# Binder variants against cell division protein ZapA

The target is cell division protein ZapA from Clostridiaceae.

Target sequence: MNVITIKISGIDYNLKGEESEEYLNEVASYVDKKLKSLMDNNKKLSVSSASVLTAMNVVDDVFKSQSKLLSLTENISKLEQRELELTDQLEVLKKQLIHMENYNDELKSKITYLESETNEKTDQEEVIKLQDQNKVFEESGKAYLKENRELKVDNKELKFQLQSAKYKLIDMQHRLLENQIDLVKIKKEKNPLIVDKAK

Starting minibinder sequence: SINGSILMRGVALAAILLAVAIADELEALGSDEEQEAVVDIRYPNDDDPDRIDTLRVTVTVPPGGGTPTIELKRVN

In silico complex, binder last:
């Protein structure tokens, strides 16, 4: 059982707790700061009334912060799912593009072969037919490339939105942890009396 | 977790604020005897959210303007 003397709103208290002295001092300092701020803005309040009101404000802030963290976490999960879906679509289009490139190379080889064998007049109609087929495939390839570029832009925008949301969540978590004077100390300074408290 | 740590922080802060309010009311009684009040605050366990932990807050105000004592003790 650790005992310290603290000052809250100009009044001394003996604070006894199972936590470290460092933790108890930090919690007391935070309480004094919040209570003083409320009383300075509401000079007619008694210490007891101001303390209850301050406690309600602290609880309200905790609930609002927890709700906001949960909401941001859910949004990040949804954006990560959308990113995965778009990544899968990009892979499908990449495979289709590779397939079309391979077929285009095959057609080019066939055209080259027919041109090397074309000393005969009957082959002109085949060349024209193959050129028309090549144009159709070129148009399909351009359409796939356009769709691929549009999806890449959409994917980059979603990654930016995801990164922005992650930074906002990290910033909120950092601000909450800076205001929590007991997080690291609670985990480091477990009081054996809590474990040994009989029942 | 960060959510569990935020809740435990809120419990500790609320406990001290309530204890200050209680000490102020007990001092206002002006008794020539020691005054004591006990409050139990219930909150979910960090490791098992189905378990409820209790923080017992004991406020003791000595007679004659002595220094009040606030005791924070976890109970099951």
């Amino acid at each position: 059982m650790n005992v310290i003397t603290i000052k809250i709103s100009g009044i001394d208290y003996n604070l006894k707790g199972e936590e470290s002295e460092e933790y108890l001092n930090e919690v007391a300092s935070y309480v004094d700061k919040k209570l003083k701020s409320l009383m300075d803005n509401n000079k007619k309040l008694s210490v007891s009334s101001a303390s209850v009101l301050t406690a309600m404000n602290v609880v309200d802030d905790v609930f609002k912060s927890q709700s906001k963290l949960l909401s941001l976490t859910e949004n990040i999960s949804k954006l990560e799912q959308r990113e995965l879906e778009l990544t899968d679509q990009l892979e499908v289009l990449k495979k289709q593009l590779i397939h079309m490139e391979n077929y285009n190379d095959e057609l080019k080889s066939k055209i080259t072969y027919l041109e090397s064998e074309t000393n005969e007049k009957t082959d002109q109609e085949e060349v024209i037919k193959l050129q028309d087929q090549n144009k159709v495939f070129e148009e399909s390839g351009k359409a796939y490339l356009k769709e691929n570029r549009e999806l890449k832009v959409d994917n980059k925008e979603l990654k930016f939105q995801l990164q922005s949301a992650k930074y906002k969540l990290i910033d909120m978590q950092h601000r909450l942890l800076e205001n929590q004077i007991d997080l690291v100390k609670i985990k480091k300074e477990k009081n054996p009396l809590i474990v040994d408290k009989a029942k | 977790s960060i959510n569990g740590s935020i809740l435990m922080r809120g419990v500790a802060l609320a406990a001290i604020l309530l204890a200050v309010a209680i000490a102020d009311e007990l001092e206002a009684l002006g008794s020539d005897e020691e005054q004591e009040a006990v409050v139990d605050i219930r909150y979910p366990n960090d490791d098992d959210p189905d378990r409820i932990d209790t923080l017992r807050v004991t406020v003791t105000v000595p007679p004659g303007g002595g220094t009040p004592t606030i005791e924070l003790k976890r109970v099951n």

All structures and outcomes here are computed predictions, untested by experiment.

## R9->T and A21->N

The starting design is our first parent sequence. In its first helix, R9 touches target Q180 and A21 touches target S48. What would you expect R9->T with A21->N to do to binding, if anything?

Probably weaken it. T9 still meets target Q180 and N21 hydrogen-bonds to target S48, but the binder shifts, and its D24 loses a hydrogen bond to that serine's backbone. Asparagine may compete with D24, though neither change is tested alone.

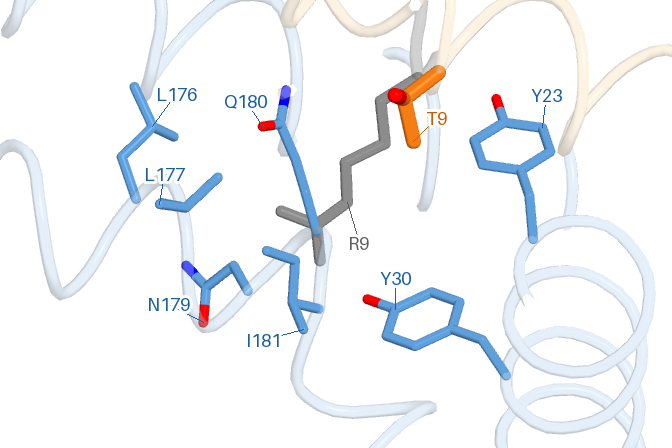
Binder R9->T near target Q180, with the old side chain gray, the new one orange and target residues blue. Each close-up shows one of several predicted models, with close polar atoms joined by dashes; some don't hold up in repeat predictions, and the text doesn't count them.

## I16->Y

Binder I16, in the same helix, rests against target L15, V27 and V31. Is the I16->Y variant predicted to be the better binder?

No, it is predicted to be worse. Tyrosine reaches target L24 but leaves V31, and the binder moves, loosening contacts at both ends of the helix. The ring is probably too bulky for this hydrophobic site.

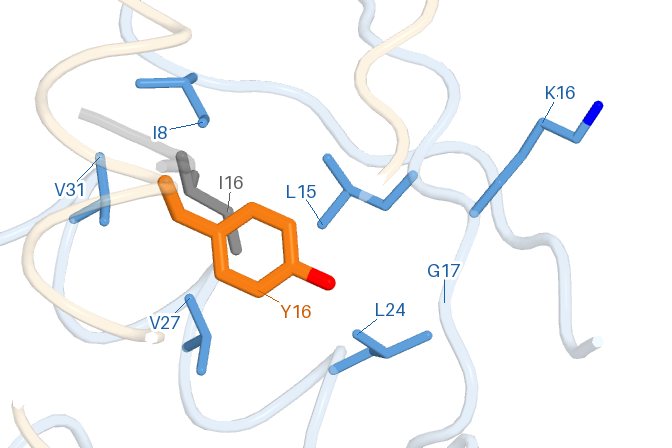
Binder I16->Y with target L15, L24, V27 and V31.

## L7->N

L7 on the binder helix only grazes target Q66. True or false: the L7->N variant is predicted to bind less tightly than the parent sequence.

False; predicted binding is roughly equal, and the change is not kept. N7 hydrogen-bonds to target Q66, but binder D24 loses its bond to the target S48 backbone, perhaps cancelling any benefit.

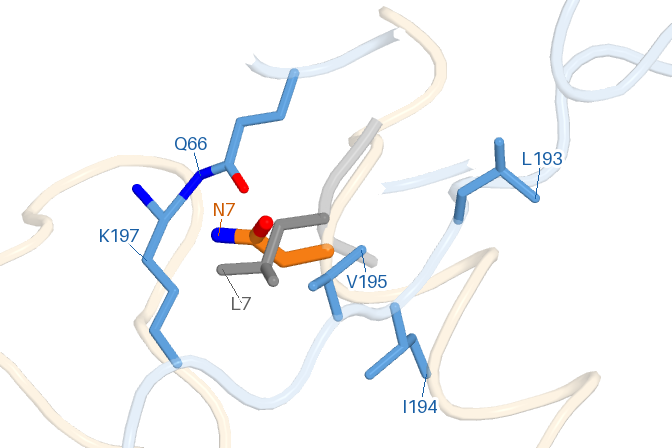
Binder L7->N beside target Q66.

## I70->W

I70, in the binder's third strand, lies against target Y13 and L15 and forms backbone hydrogen bonds with target N14 and K16. Say we introduce I70->W: gain, loss, or no real change in binding?

A large predicted loss. No reliable bound structure emerges, so the new contacts are unknown. Tryptophan may be too big to let the binder and target strands pair.

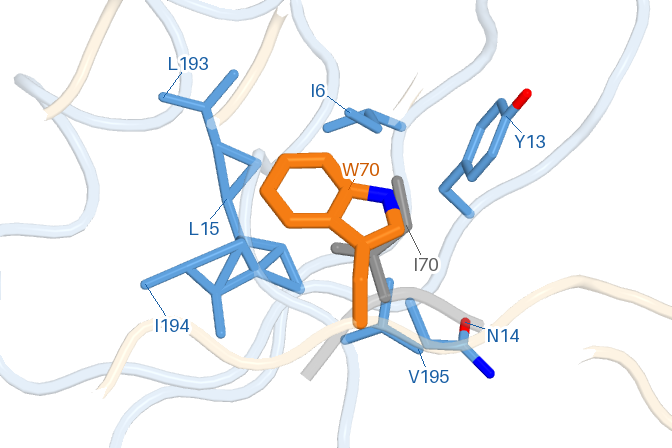
Binder I70->W with target Y13, N14 and L15.

## E71->M

Next along the binder strand, E71 contacts target M1 and K16. Would you expect the E71->M variant to bind less or more avidly than the parent sequence?

About equally avidly, by prediction, so the parent sequence stays. Methionine touches the same target residues, suggesting that a negative charge beside K16 adds little.

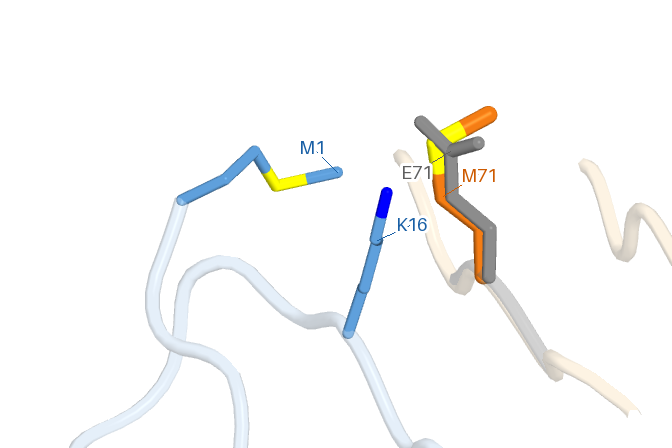
Binder E71->M with target M1 and K16.

## R9->L and I16->V

Binder R9 meets target Q180, while binder I16 sits among target L15, V27 and V31. What should R9->L with I16->V do to binding strength?

It is predicted to strengthen it, and this variant becomes the parent sequence. The binder repositions, with L9 still against target Q180 and V16 touching target V27 and V31 but no longer L15. A smaller branched residue may let the helix settle, or removing arginine's charge may help; the pair shares the credit.

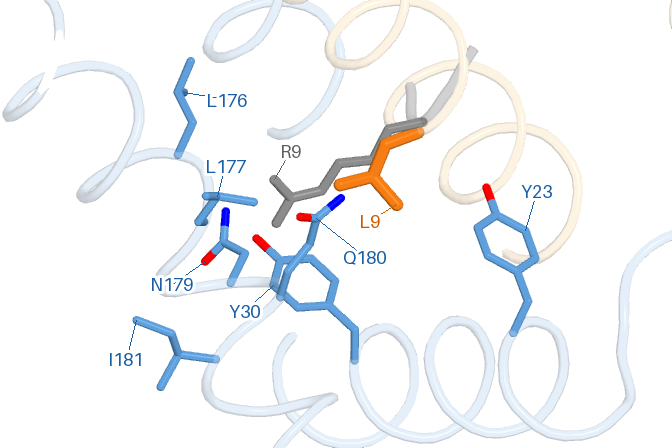
Binder R9->L with target Y23, Y30, L176 and Q180.

## A12->S and A21->V

On the binder helix, A12 contacts target Y23 and A21 contacts target S48. Is the variant with A12->S and A21->V predicted to bind better?

No, it is predicted to bind worse. S12 hydrogen-bonds to target Y23. V21 stays against target S48, but binder D24 and E25 both lose their hydrogen bonds to that serine. Crowding at position 21 is a plausible cause, although S12 could also contribute.

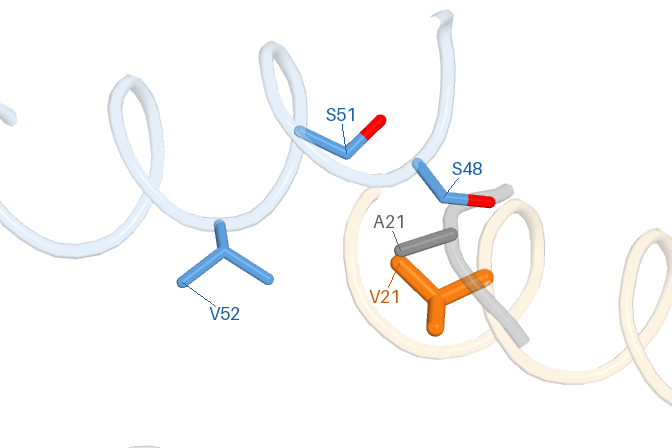
Binder A21->V with target S48, S51 and V52.

## E71->V

Binder strand residue E71 lies alongside target M1 and K16. True or false: E71->V loosens predicted binding.

False; it remains roughly equal, and E71 stays. Valine touches only target K16, and binder R74 loses a salt bridge to target E19. Position 71 seems tolerant of quite different side chains.

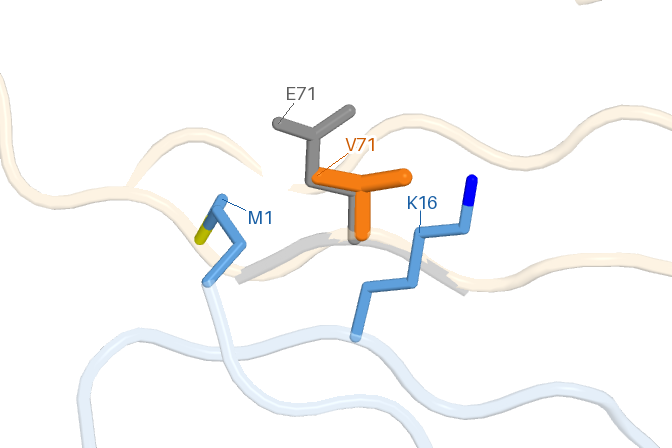
Binder E71->V with target M1 and K16.

## N3->Q and I6->W

Early in the binder helix, N3 touches target Q66 and makes a backbone hydrogen bond to it, while I6 meets target V62 and L176. Say we make N3->Q and I6->W: gain, loss, or no real change?

A predicted loss. Q3 has no lasting contact, W6 trades the isoleucine's partners for target Q180, and binder I2 leaves target Q173. The larger side chains seem to fit poorly, though their effects cannot be separated.

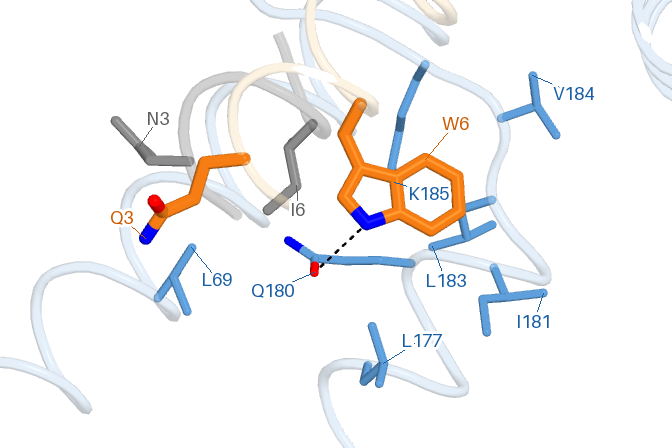
Binder I6->W and N3->Q with target L69, L177 and Q180.

## V16->F

Binder V16 nestles against target V27 and V31. Is the V16->F variant expected to bind less or more avidly than the parent sequence?

Far less avidly, by prediction. Phenylalanine adds target I6, I8, L15 and A28 to its neighbours, yet the binder shifts and its V20 loses target I8. As with tyrosine, the ring probably wedges the helix out of place. More contacts need not mean a better fit.

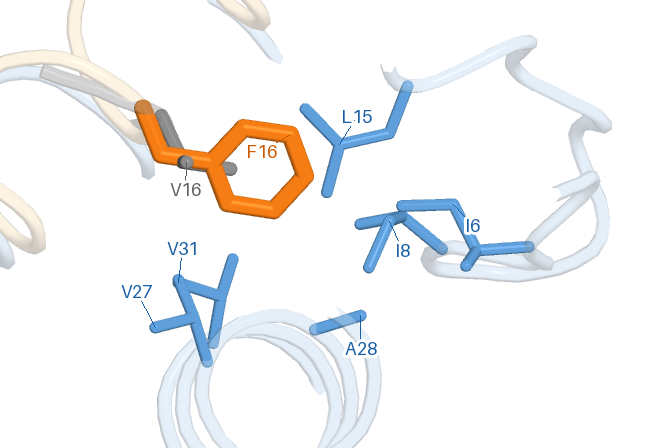
Binder V16->F among target I6, I8, L15, V27, A28 and V31.

## I2->L and V16->I

At the start of the binder helix, I2 touches target L69 and Q173; further along, V16 touches target V27 and V31. What would you expect from I2->L with V16->I, if anything?

Probably nothing: predicted binding is similar, and neither change is kept. L2 additionally reaches target L177, and I16 keeps valine's partners. Position 16 appears to accept either branched residue, hinting that R9->L mattered in the earlier pair.

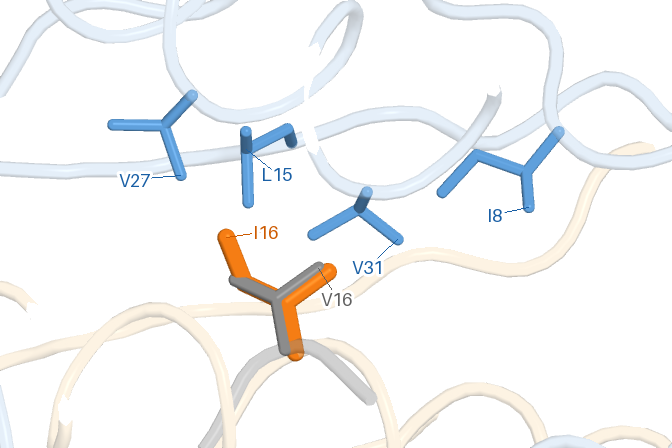
Binder V16->I with target I8, L15, V27 and V31.

## A12->L

Binder A12 offers just a methyl group to target Y23. Is the A12->L variant predicted to be the better binder?

Yes, it is predicted better and becomes the parent sequence. Leucine reaches target E19 as well as Y23. As the binder adjusts, its R74 forms a salt bridge with target E18 and its V16 leaves target V27. The longer hydrophobic side chain probably covers surface that alanine leaves open.

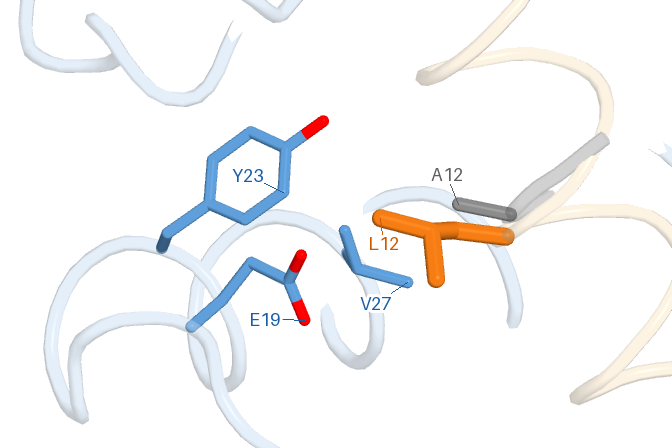
Binder A12->L with target E19, Y23 and V27.

## L13->A and A14->V

In mid-helix, binder L13 contacts target V27, Y30 and V58, while binder A14 scarcely reaches target A55 and V59. True or false: L13->A with A14->V is predicted to bind less tightly than the parent sequence.

False; predicted binding is tighter, and both changes carry forward. A13 keeps target Y30 and V58, V14 presses against target A55 and V58, and binder L12 picks up target V27. Moving bulk from one position to the next may seat the helix better, though neither change is isolated.

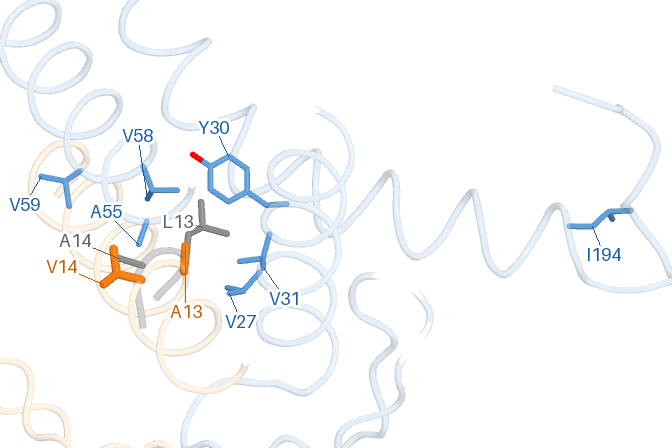
Binder L13->A and A14->V with target V27, Y30, A55 and V58.

## L7->S and I70->Q

Binder L7 brushes target V62 and Q66, and binder I70 covers target Y13 and L15. Say we introduce L7->S and I70->Q: gain, loss, or no real change?

A predicted loss. S7 hydrogen-bonds to target Q66. Q70 preserves the backbone pairing and the contact with target Y13 but loses L15. Since position 7 tolerates polar asparagine, reduced hydrophobic packing at position 70 is the likelier cause.

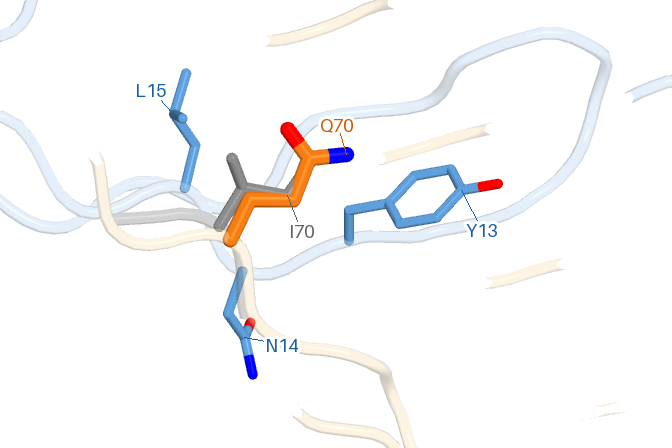
Binder I70->Q with target Y13, N14 and L15.

## L9->Y and R74->N

Binder L9 now only skims target Y23, V27 and L176, while R74 on the binder strand forms a salt bridge with target E19. Would you expect L9->Y with R74->N to bind less or more avidly?

About equally avidly, by prediction, so neither change is kept. Y9 lies against target Y23, V27 and Y30 and hydrogen-bonds to the target E26 backbone. N74 gives up the salt bridge and hardly reaches target E18. The effects may offset each other.

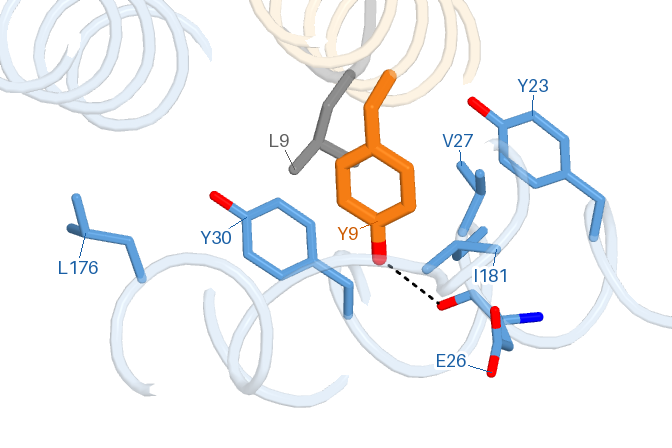
Binder L9->Y with target Y23, E26, V27 and Y30.

## What ZapA wants from a binder

The best design carries R9->L, A12->L, L13->A, A14->V and I16->V, and is predicted to bind far better than the start.

Final sequence: SINGSILMLGVLAVAVLLAVAIADELEALGSDEEQEAVVDIRYPNDDDPDRIDTLRVTVTVPPGGGTPTIELKRVN

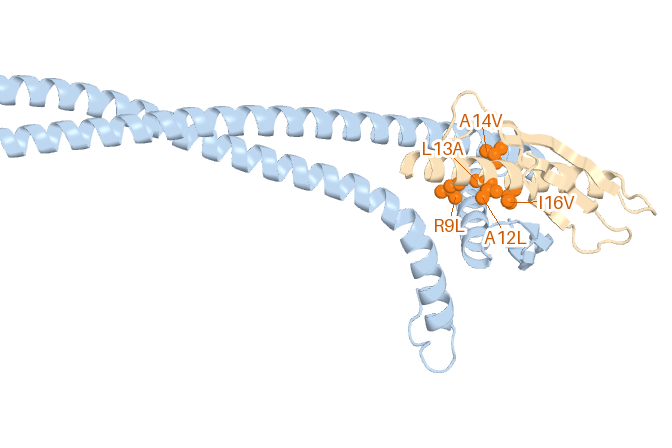
The final complex, with the target pale blue, the binder pale orange and side chains that differ from the start as orange spheres.

The predictions favor a binder helix with carefully sized hydrophobic residues: leucine at 12 against target Y23 and V27, alanine at 13 together with valine at 14 over target Y30, A55 and V58, and valine or isoleucine at 16 against target V31. Binder L17 and V20 extend this face, though neither is varied. Near the helix ends, the predictions favor retaining N3 and I6, and a small A21 that leaves D24 and E25 room to hydrogen-bond with target S48.

Binder P68, I70 and L72 pair through their backbones with target N14 and K16, and isoleucine is the preferred side chain of those tried at 70. Binder positions 7 and 71 appear permissive. The predictions argue against aromatic rings at 16 and tryptophan at 70 and, less certainly because the changes come in pairs, against glutamine at 70, tryptophan at 6 and larger residues at 21.